Designing a Nanobody Interface on a DUF5655 Domain Protein

The target is a DUF5655 domain-containing protein from Hyphomicrobiales, and the binder is a nanobody, a single antibody domain that reaches its target mainly through three loops, CDR1 to CDR3. Every structure and every outcome below is computed; none has been measured.

Target sequence: MLDFAVPTRAAAKRPKPFDWQRPTQYDDCQKAAFHRAASNRLKLLAAQLDWPKADFDLRSNKAGIAVSGEIALHHERVYISVSQSCMGAQSGILIRTCKGRRDYTGGRNHFAALTLLDDPPALAERVTAVMAGG

Starting nanobody sequence: QVQLQESGGGLVQPGGSLRLSCAASGFTLSNYAVRWYRQAPGEEREFVAFINSAGDFINYADSVKGRFTISRDNGKNTLYLQMNSLKPEDTAVYFCVATKGGILLSWGQGTQVTVSS

The site poses a problem of mixed chemistry. The target offers apolar surface at Leu44, Ala47 and Pro121, but sets charges close by: acidic Asp50 and Glu125, basic Lys13 and Arg77. A binder must cover the greasy parts without stranding the polar ones. In the starting model, the binder's Phe50 and Phe57 rest on the target's helix around Gln48, its Arg35 pairs with the target's Glu125, and Gly101 and Gly102 in CDR3 bond through their backbones to the target's Trp51, Arg77 and Leu49. This design is the first baseline. Each mutant below changes one or more binder residues and is compared with the baseline of the moment.

1. Mutant 1 combines the swaps N52F and S53V in CDR2 with G101S in CDR3. It is a poorer predicted binder, so the baseline stands. In the baseline, Ser53 hydrogen-bonds to the target's Asp50 through both side chain and backbone, Gly101 bonds through its backbone to Trp51 and Arg77, and Asn52 only grazes Ala47 and Asp50. The mutant cannot be placed reliably at the site. Valine has no hydroxyl to offer Asp50, which may contribute, but the three swaps cannot be separated.

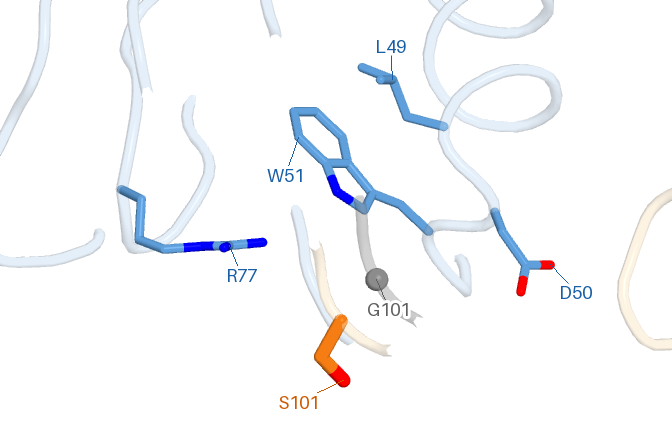
Close-up of G101S, modelled onto the earlier design's pose, with the old side chain in gray, the new one in orange and the target's Leu49, Asp50, Trp51 and Arg77 in blue. Throughout, dashed lines are the polar contacts of just the one model drawn; a bond that most other predictions lack is treated as absent in the text.

2. Mutant 2 makes one swap, G55S, in CDR2. It is expected to reduce affinity, and the baseline is kept. Gly55 makes only marginal contact with the target's Thr8 and Ala10, and the model gives no dependable placement for the serine version. So slight a contact does not explain the result.

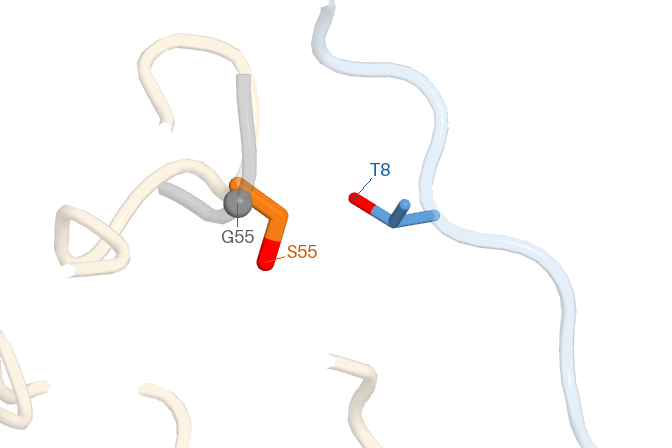
Close-up of G55S beside the target's Thr8.

3. Mutant 3 carries G102P in CDR3. The swap is predicted to destabilize the complex, and the baseline does not change. Gly102 shares a backbone-to-backbone hydrogen bond with the target's Leu49, and with proline the binding pose becomes uncertain. Proline's backbone is far less flexible than glycine's, so the loop may no longer be able to present that bond.

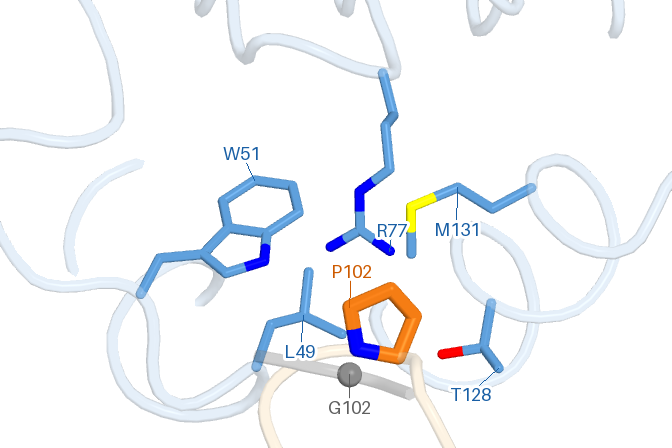
Close-up of G102P, modelled onto the earlier design's pose, with the target's Leu49, Trp51, Arg77, Thr128 and Met131.

4. Mutant 4 tests I58F, near the end of CDR2. It is a far better predicted binder and becomes the new baseline. Ile58 touches the target's Thr8 and Ala10 and pairs backbone to backbone with Lys13. Phe58 instead covers Pro7, Arg9, Ala10 and Ala11, and its backbone pairs with Ala12. The binder shifts as a whole: Phe57 gains Ala12, Tyr60 gains Ala11 and Ile103 gains Met131, while Phe57 gives up Lys13 and Asn59 gives up its contacts with Lys13 and Pro121. The larger aromatic side chain probably suits this mostly apolar stretch of the target better.

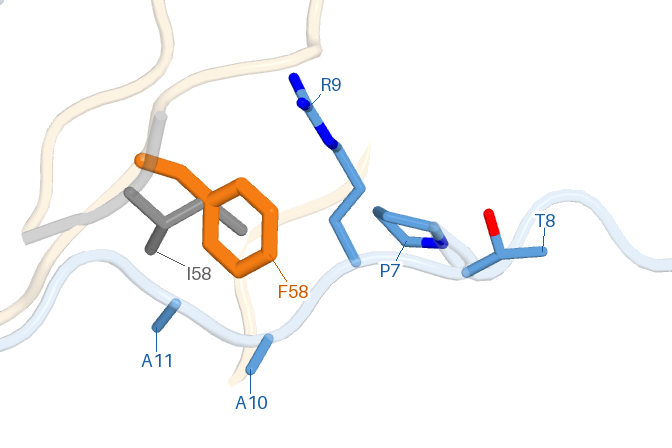
Close-up of I58F with the target's Pro7, Thr8, Arg9, Ala10 and Ala11.

5. Mutant 5 joins S53A and F58A in CDR2 with I103L in CDR3. It is expected to reduce affinity greatly, and the baseline stays with mutant 4. Ala53 and Ala58 hold no lasting contact with the target, so the bonds to Asp50 and the cover over Pro7 to Ala11 both disappear. The binder settles in a different pose, where Leu103 lies against the target's Gln84, Ser85 and Cys86 instead of Arg77 and Met131. Alanine is much smaller than phenylalanine, a likely part of the loss, though no single swap can be blamed.

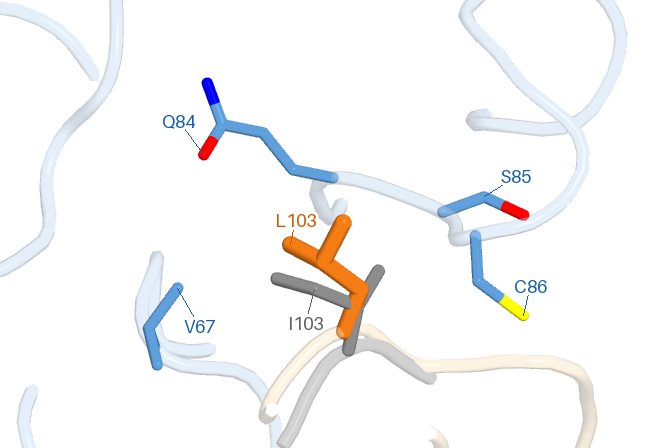
Close-up of I103L, with the old binder laid onto the new pose, and the target's Val67, Gln84, Ser85 and Cys86.

6. Mutant 6 brings together N52T and F58I in CDR2 and L104P in CDR3. It is a much poorer predicted binder; the baseline holds. In this baseline Asn52 rests against the target's Asp50, Phe58 covers the Pro7 to Ala11 stretch, and Leu104 has no steady contact with the target. The mutant's pose cannot be trusted at any of the three positions. Giving up the bulk of Phe58 may matter, but the swaps were made together and their shares remain unknown.

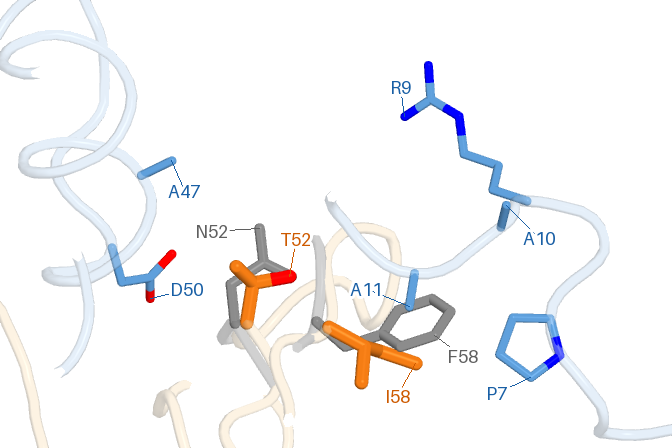
Close-up of F58I and N52T, modelled onto the earlier design's pose, with the target's Pro7, Arg9, Ala10, Ala11, Ala47 and Asp50.

7. Mutant 7 changes a single CDR2 residue, F50H. The swap is predicted to destabilize the complex severely, and the baseline is unchanged. Phe50 lies against the target's Gln48; with histidine, no reliable pose emerges. Histidine keeps an aromatic ring but is more polar, which may make it a weaker partner in this packed spot.

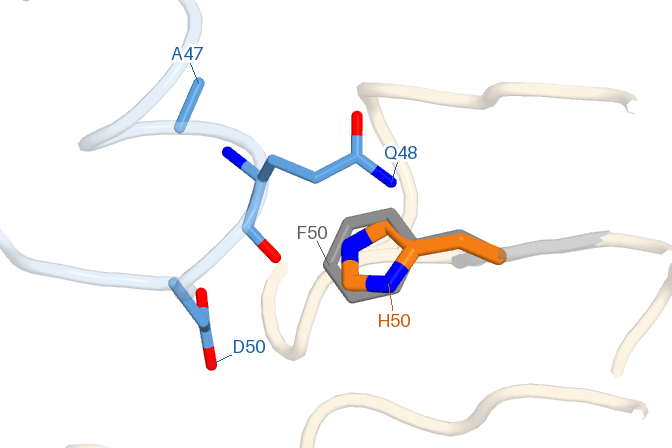
Close-up of F50H, modelled onto the earlier design's pose, with the target's Ala47, Gln48 and Asp50.

8. Mutant 8 places a charge in CDR3 with I103R. It is expected to reduce affinity sharply, so the baseline remains. Ile103 nestles against the target's Arg77 and Met131, and the arginine version has no well-defined placement. Two positive charges, the binder's Arg103 and the target's Arg77, would probably repel each other.

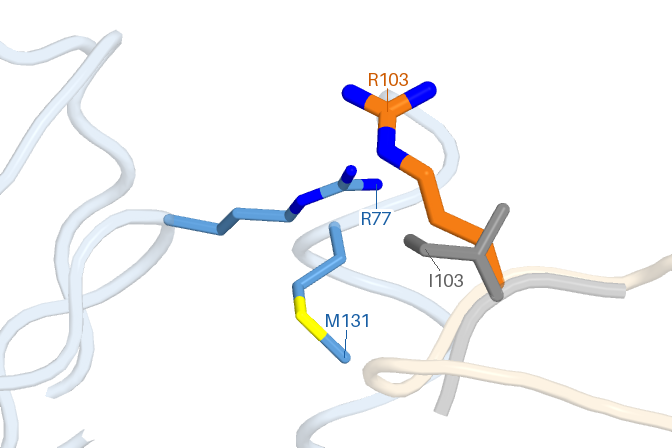
Close-up of I103R, modelled onto the earlier design's pose, with the target's Arg77 and Met131.

9. Mutant 9 combines I51F in CDR2 with I103L and L105Y in CDR3. It is a better predicted binder and becomes the new baseline. Ile51 has no steady target contact, whereas Phe51 reaches the target's Pro7. Leu103 keeps the contacts Ile103 had, with Arg77 and Met131, and residue 105 touches nothing consistently before or after. Elsewhere, the binder's Asp73 gains contact with the target's Phe4. The added apolar contact at Pro7 may help, but the gain belongs to the three swaps jointly.

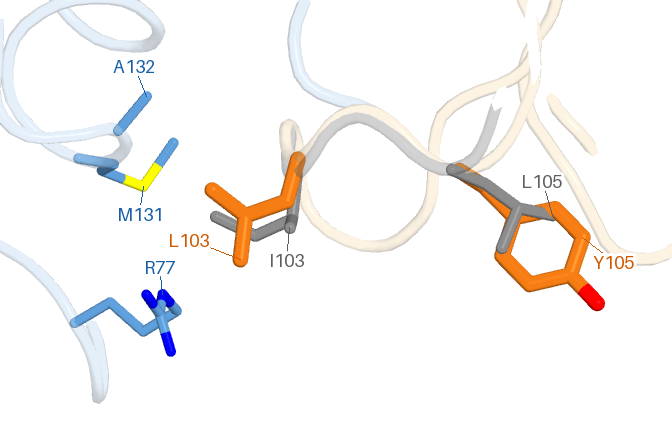
Close-up of I103L and L105Y with the target's Arg77, Met131 and Ala132.

10. Mutant 10 returns one CDR2 position to its original residue, F58I. It is a far poorer predicted binder, and the baseline stays with mutant 9. Ile58 still meets the target's Pro7 and Ala11 and still pairs through its backbone with Ala12, but contact with Arg9 and Ala10 is gone. The difference is therefore in the side chain, and the smaller isoleucine probably covers too little of the surface.

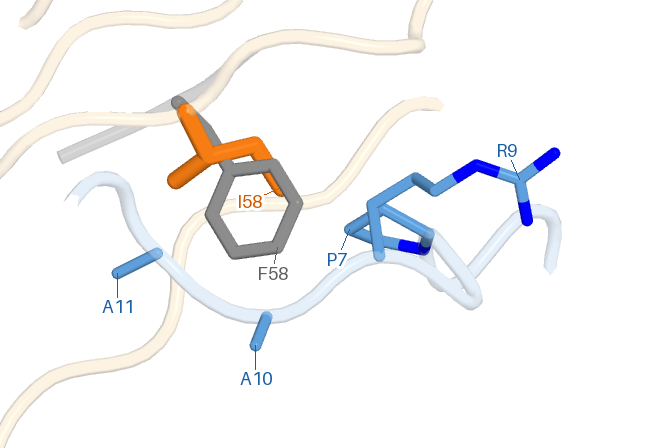
Close-up of F58I with the target's Pro7, Arg9, Ala10 and Ala11.

11. Mutant 11 spreads its swaps across all three CDRs: R35H, F57Q and L103P. It is predicted to destabilize the complex strongly, and the baseline is retained. The side chain of Arg35 hydrogen-bonds to the backbone of the target's Gln48, Phe57 covers Ala12, Ala47 and Gln48, and Leu103 lies on Arg77 and Met131. None of the replacements can be placed with assurance. Polar glutamine seems a poor match for the apolar contacts of Phe57, yet the combination hides which swap does the harm.

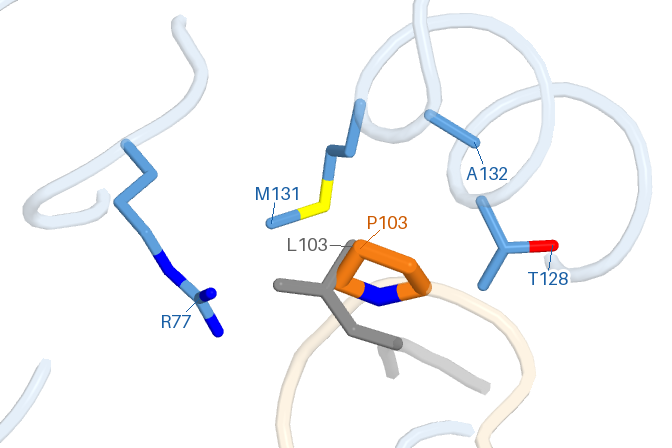
Close-up of L103P with the target's Arg77, Thr128, Met131 and Ala132.

12. Mutant 12 is N59V, at the edge of CDR2. The swap is expected to reduce affinity by a wide margin; the baseline does not move. Asn59 hydrogen-bonds to the target's Gln48, and the valine version yields no trustworthy pose. Valine's side chain cannot hydrogen-bond, so Gln48 is probably left without its partner.

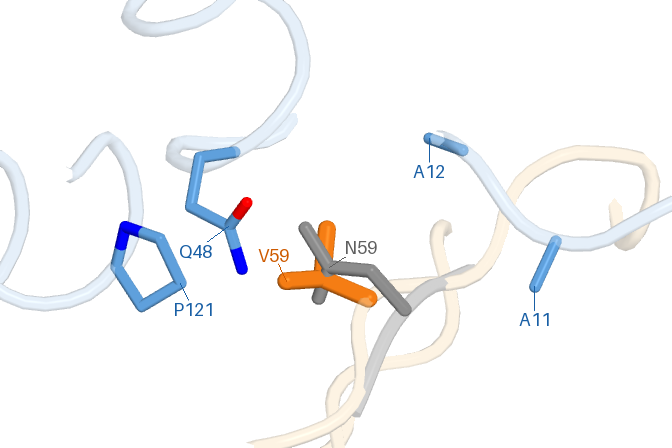
Close-up of N59V, modelled onto the earlier design's pose, with the target's Ala11, Ala12, Gln48 and Pro121.

13. Mutant 13 has R35M in CDR1. It is a much poorer predicted binder than the baseline, which is kept. Arg35 holds the backbone of the target's Gln48 through its side chain, while Met35 finds no stable contact. The backbone bond between the binder's Phe58 and the target's Ala12 is lost as well. Methionine is long but uncharged and cannot replace arginine's hydrogen bonds, the likeliest reason for the drop.

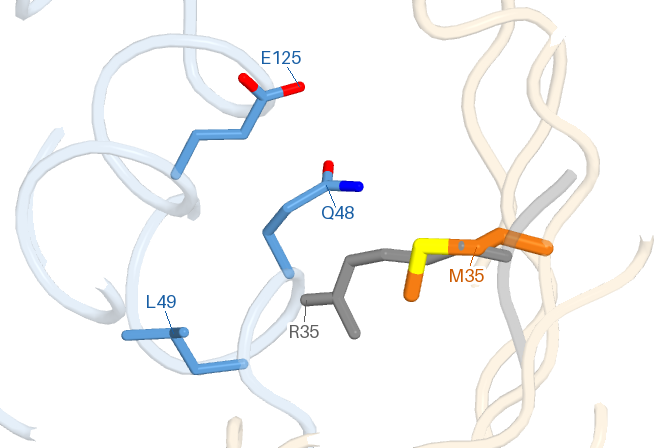
Close-up of R35M with the target's Gln48, Leu49 and Glu125.

14. Mutant 14 puts an acid in the middle of CDR2 with F57D. It is predicted to destabilize the complex greatly, and the baseline stands. Phe57 covers the target's Ala12, Ala47 and Gln48, and with aspartate the pose is no longer dependable. A small, charged side chain is probably costly against so apolar a surface.

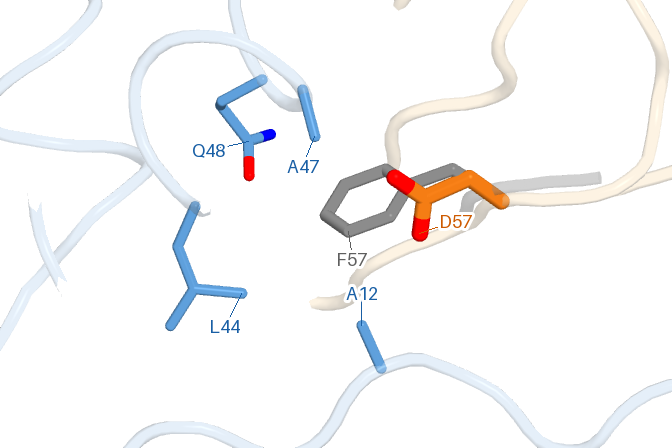
Close-up of F57D, modelled onto the earlier design's pose, with the target's Ala12, Leu44, Ala47 and Gln48.

15. Mutant 15 makes a subtle swap, F50Y, which adds one hydroxyl group. Affinity is nonetheless expected to fall steeply, and the baseline is unchanged. Phe50 sits against the target's Gln48, and the tyrosine version cannot be positioned with confidence. The extra polar group may be unwelcome there, though the contacts alone do not show why the effect is so large.

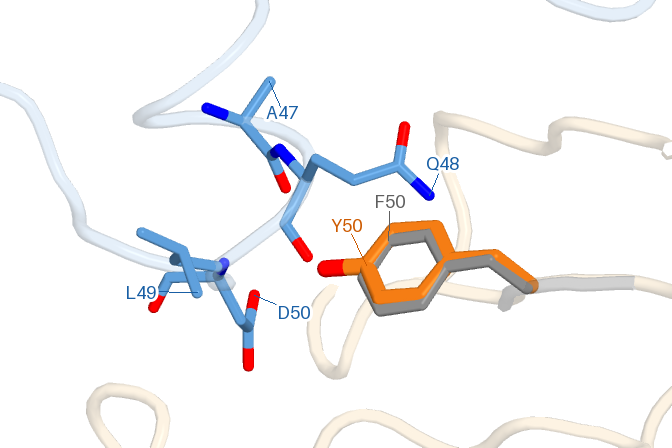
Close-up of F50Y, modelled onto the earlier design's pose, with the target's Ala47, Gln48, Leu49 and Asp50.

16. Mutant 16 combines F50L in CDR2 with G102Q and L103I in CDR3. It is a far poorer predicted binder, leaving the baseline as it was. Phe50 contacts the target's Gln48, Gly102 uses its backbone to bond with both Leu49 and Thr128, and Leu103 lies on Arg77 and Met131. The mutant has no clear pose. Glutamine's bulk at a glycine position may be one cause, but the swaps cannot be told apart.

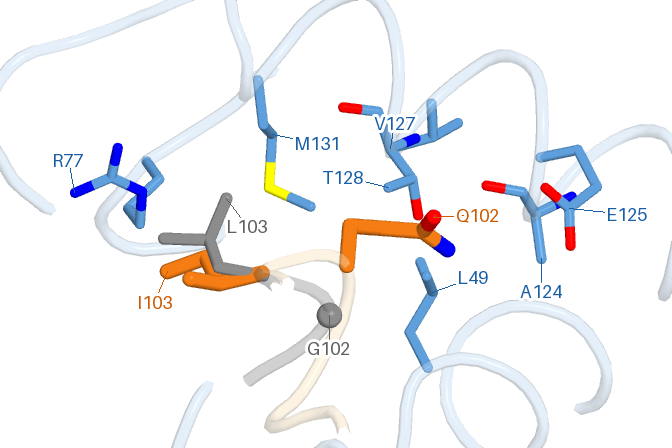
Close-up of G102Q and L103I, modelled onto the earlier design's pose, with the target's Leu49, Arg77, Ala124, Glu125, Val127, Thr128 and Met131.

17. Mutant 17 tests L104P in CDR3, this time alone. It is predicted to stabilize the complex and becomes the new baseline. Leu104 has no steady target contact, and Pro104 makes only a faint one with Thr128. The changes nearby are mixed: Arg35 trades its bond to the backbone of Gln48 for one to Thr128, Leu103 gains Ala132, and Phe51 gives up Pro7. Proline's stiffness may help hold CDR3 in shape, but the contacts do not settle the matter.

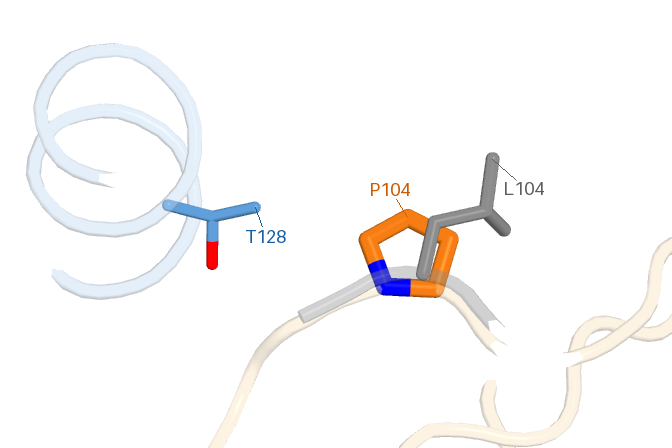
Close-up of L104P with the target's Thr128.

18. Mutant 18 repeats F57D on the new baseline. It is again expected to reduce affinity greatly, and the baseline stays with mutant 17. Phe57 still covers the target's Ala12, Ala47 and Gln48, and the aspartate version again lacks a credible pose. The same mismatch between a charged side chain and an apolar surface probably applies.

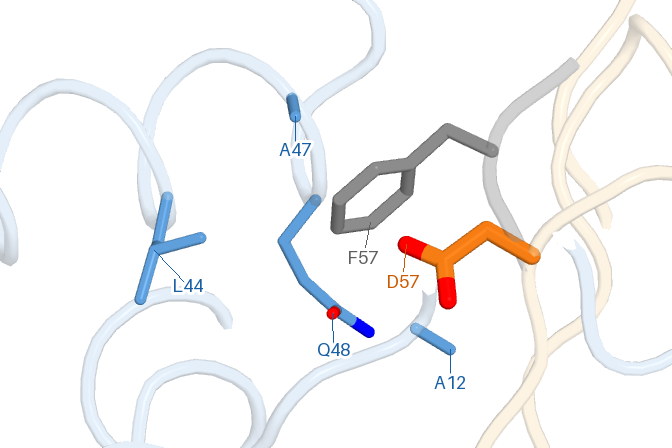
Close-up of F57D with the target's Ala12, Leu44, Ala47 and Gln48.

The overall best is therefore mutant 17, which carries I51F, I58F, I103L, L104P and L105Y relative to the starting nanobody and is a far better predicted binder than it.

Final nanobody sequence: QVQLQESGGGLVQPGGSLRLSCAASGFTLSNYAVRWYRQAPGEEREFVAFFNSAGDFFNYADSVKGRFTISRDNGKNTLYLQMNSLKPEDTAVYFCVATKGGLPYSWGQGTQVTVSS

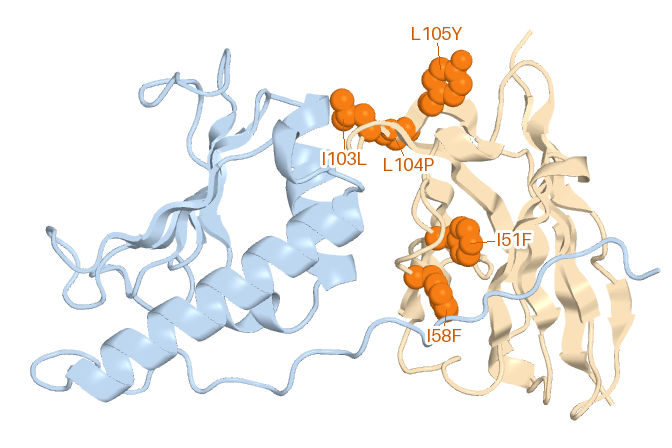
The whole final complex, with the target in pale blue, the binder in pale orange and the side chains that differ from the start shown as orange spheres.

What this target wants from a binder, as far as the predictions show, is apolar aromatic cover framed by a few well-placed polar contacts. CDR2 carries much of the interface. Position 58 favors phenylalanine, which spreads over the target's Pro7 to Ala11; isoleucine is predicted to be much weaker when tested alone. Position 57 also favors phenylalanine, against Ala12, Ala47 and Gln48, and aspartate fails there on two baselines. Position 50 favors phenylalanine over histidine and tyrosine, so an aromatic ring alone does not seem to be enough.

The polar contacts are equally selective. Position 35 favors arginine, which reaches Gln48 or Thr128 and, in the final model, pairs with Glu125. Position 59 favors asparagine, bonded to Gln48. Ser53 bonds to Asp50, but it was replaced only alongside other residues, so its own weight is uncertain.

In CDR3, position 102 favors glycine, whose backbone meets Leu49, and proline is disfavored there. Position 103 calls for an apolar side chain and not arginine, which would face Arg77; the preference for leucine over isoleucine is unproven, since those two were exchanged only in combinations. Proline at 104 is favored on its own in the later baseline, although an earlier combination containing it fared badly. The benefit of Phe51 and Tyr105 likewise cannot be separated from that of Leu103. Above all, the predictions favor keeping charge away from the apolar patches, keeping hydrogen-bonding side chains where Gln48 needs a partner, and leaving Gly55 and Gly102 as glycine.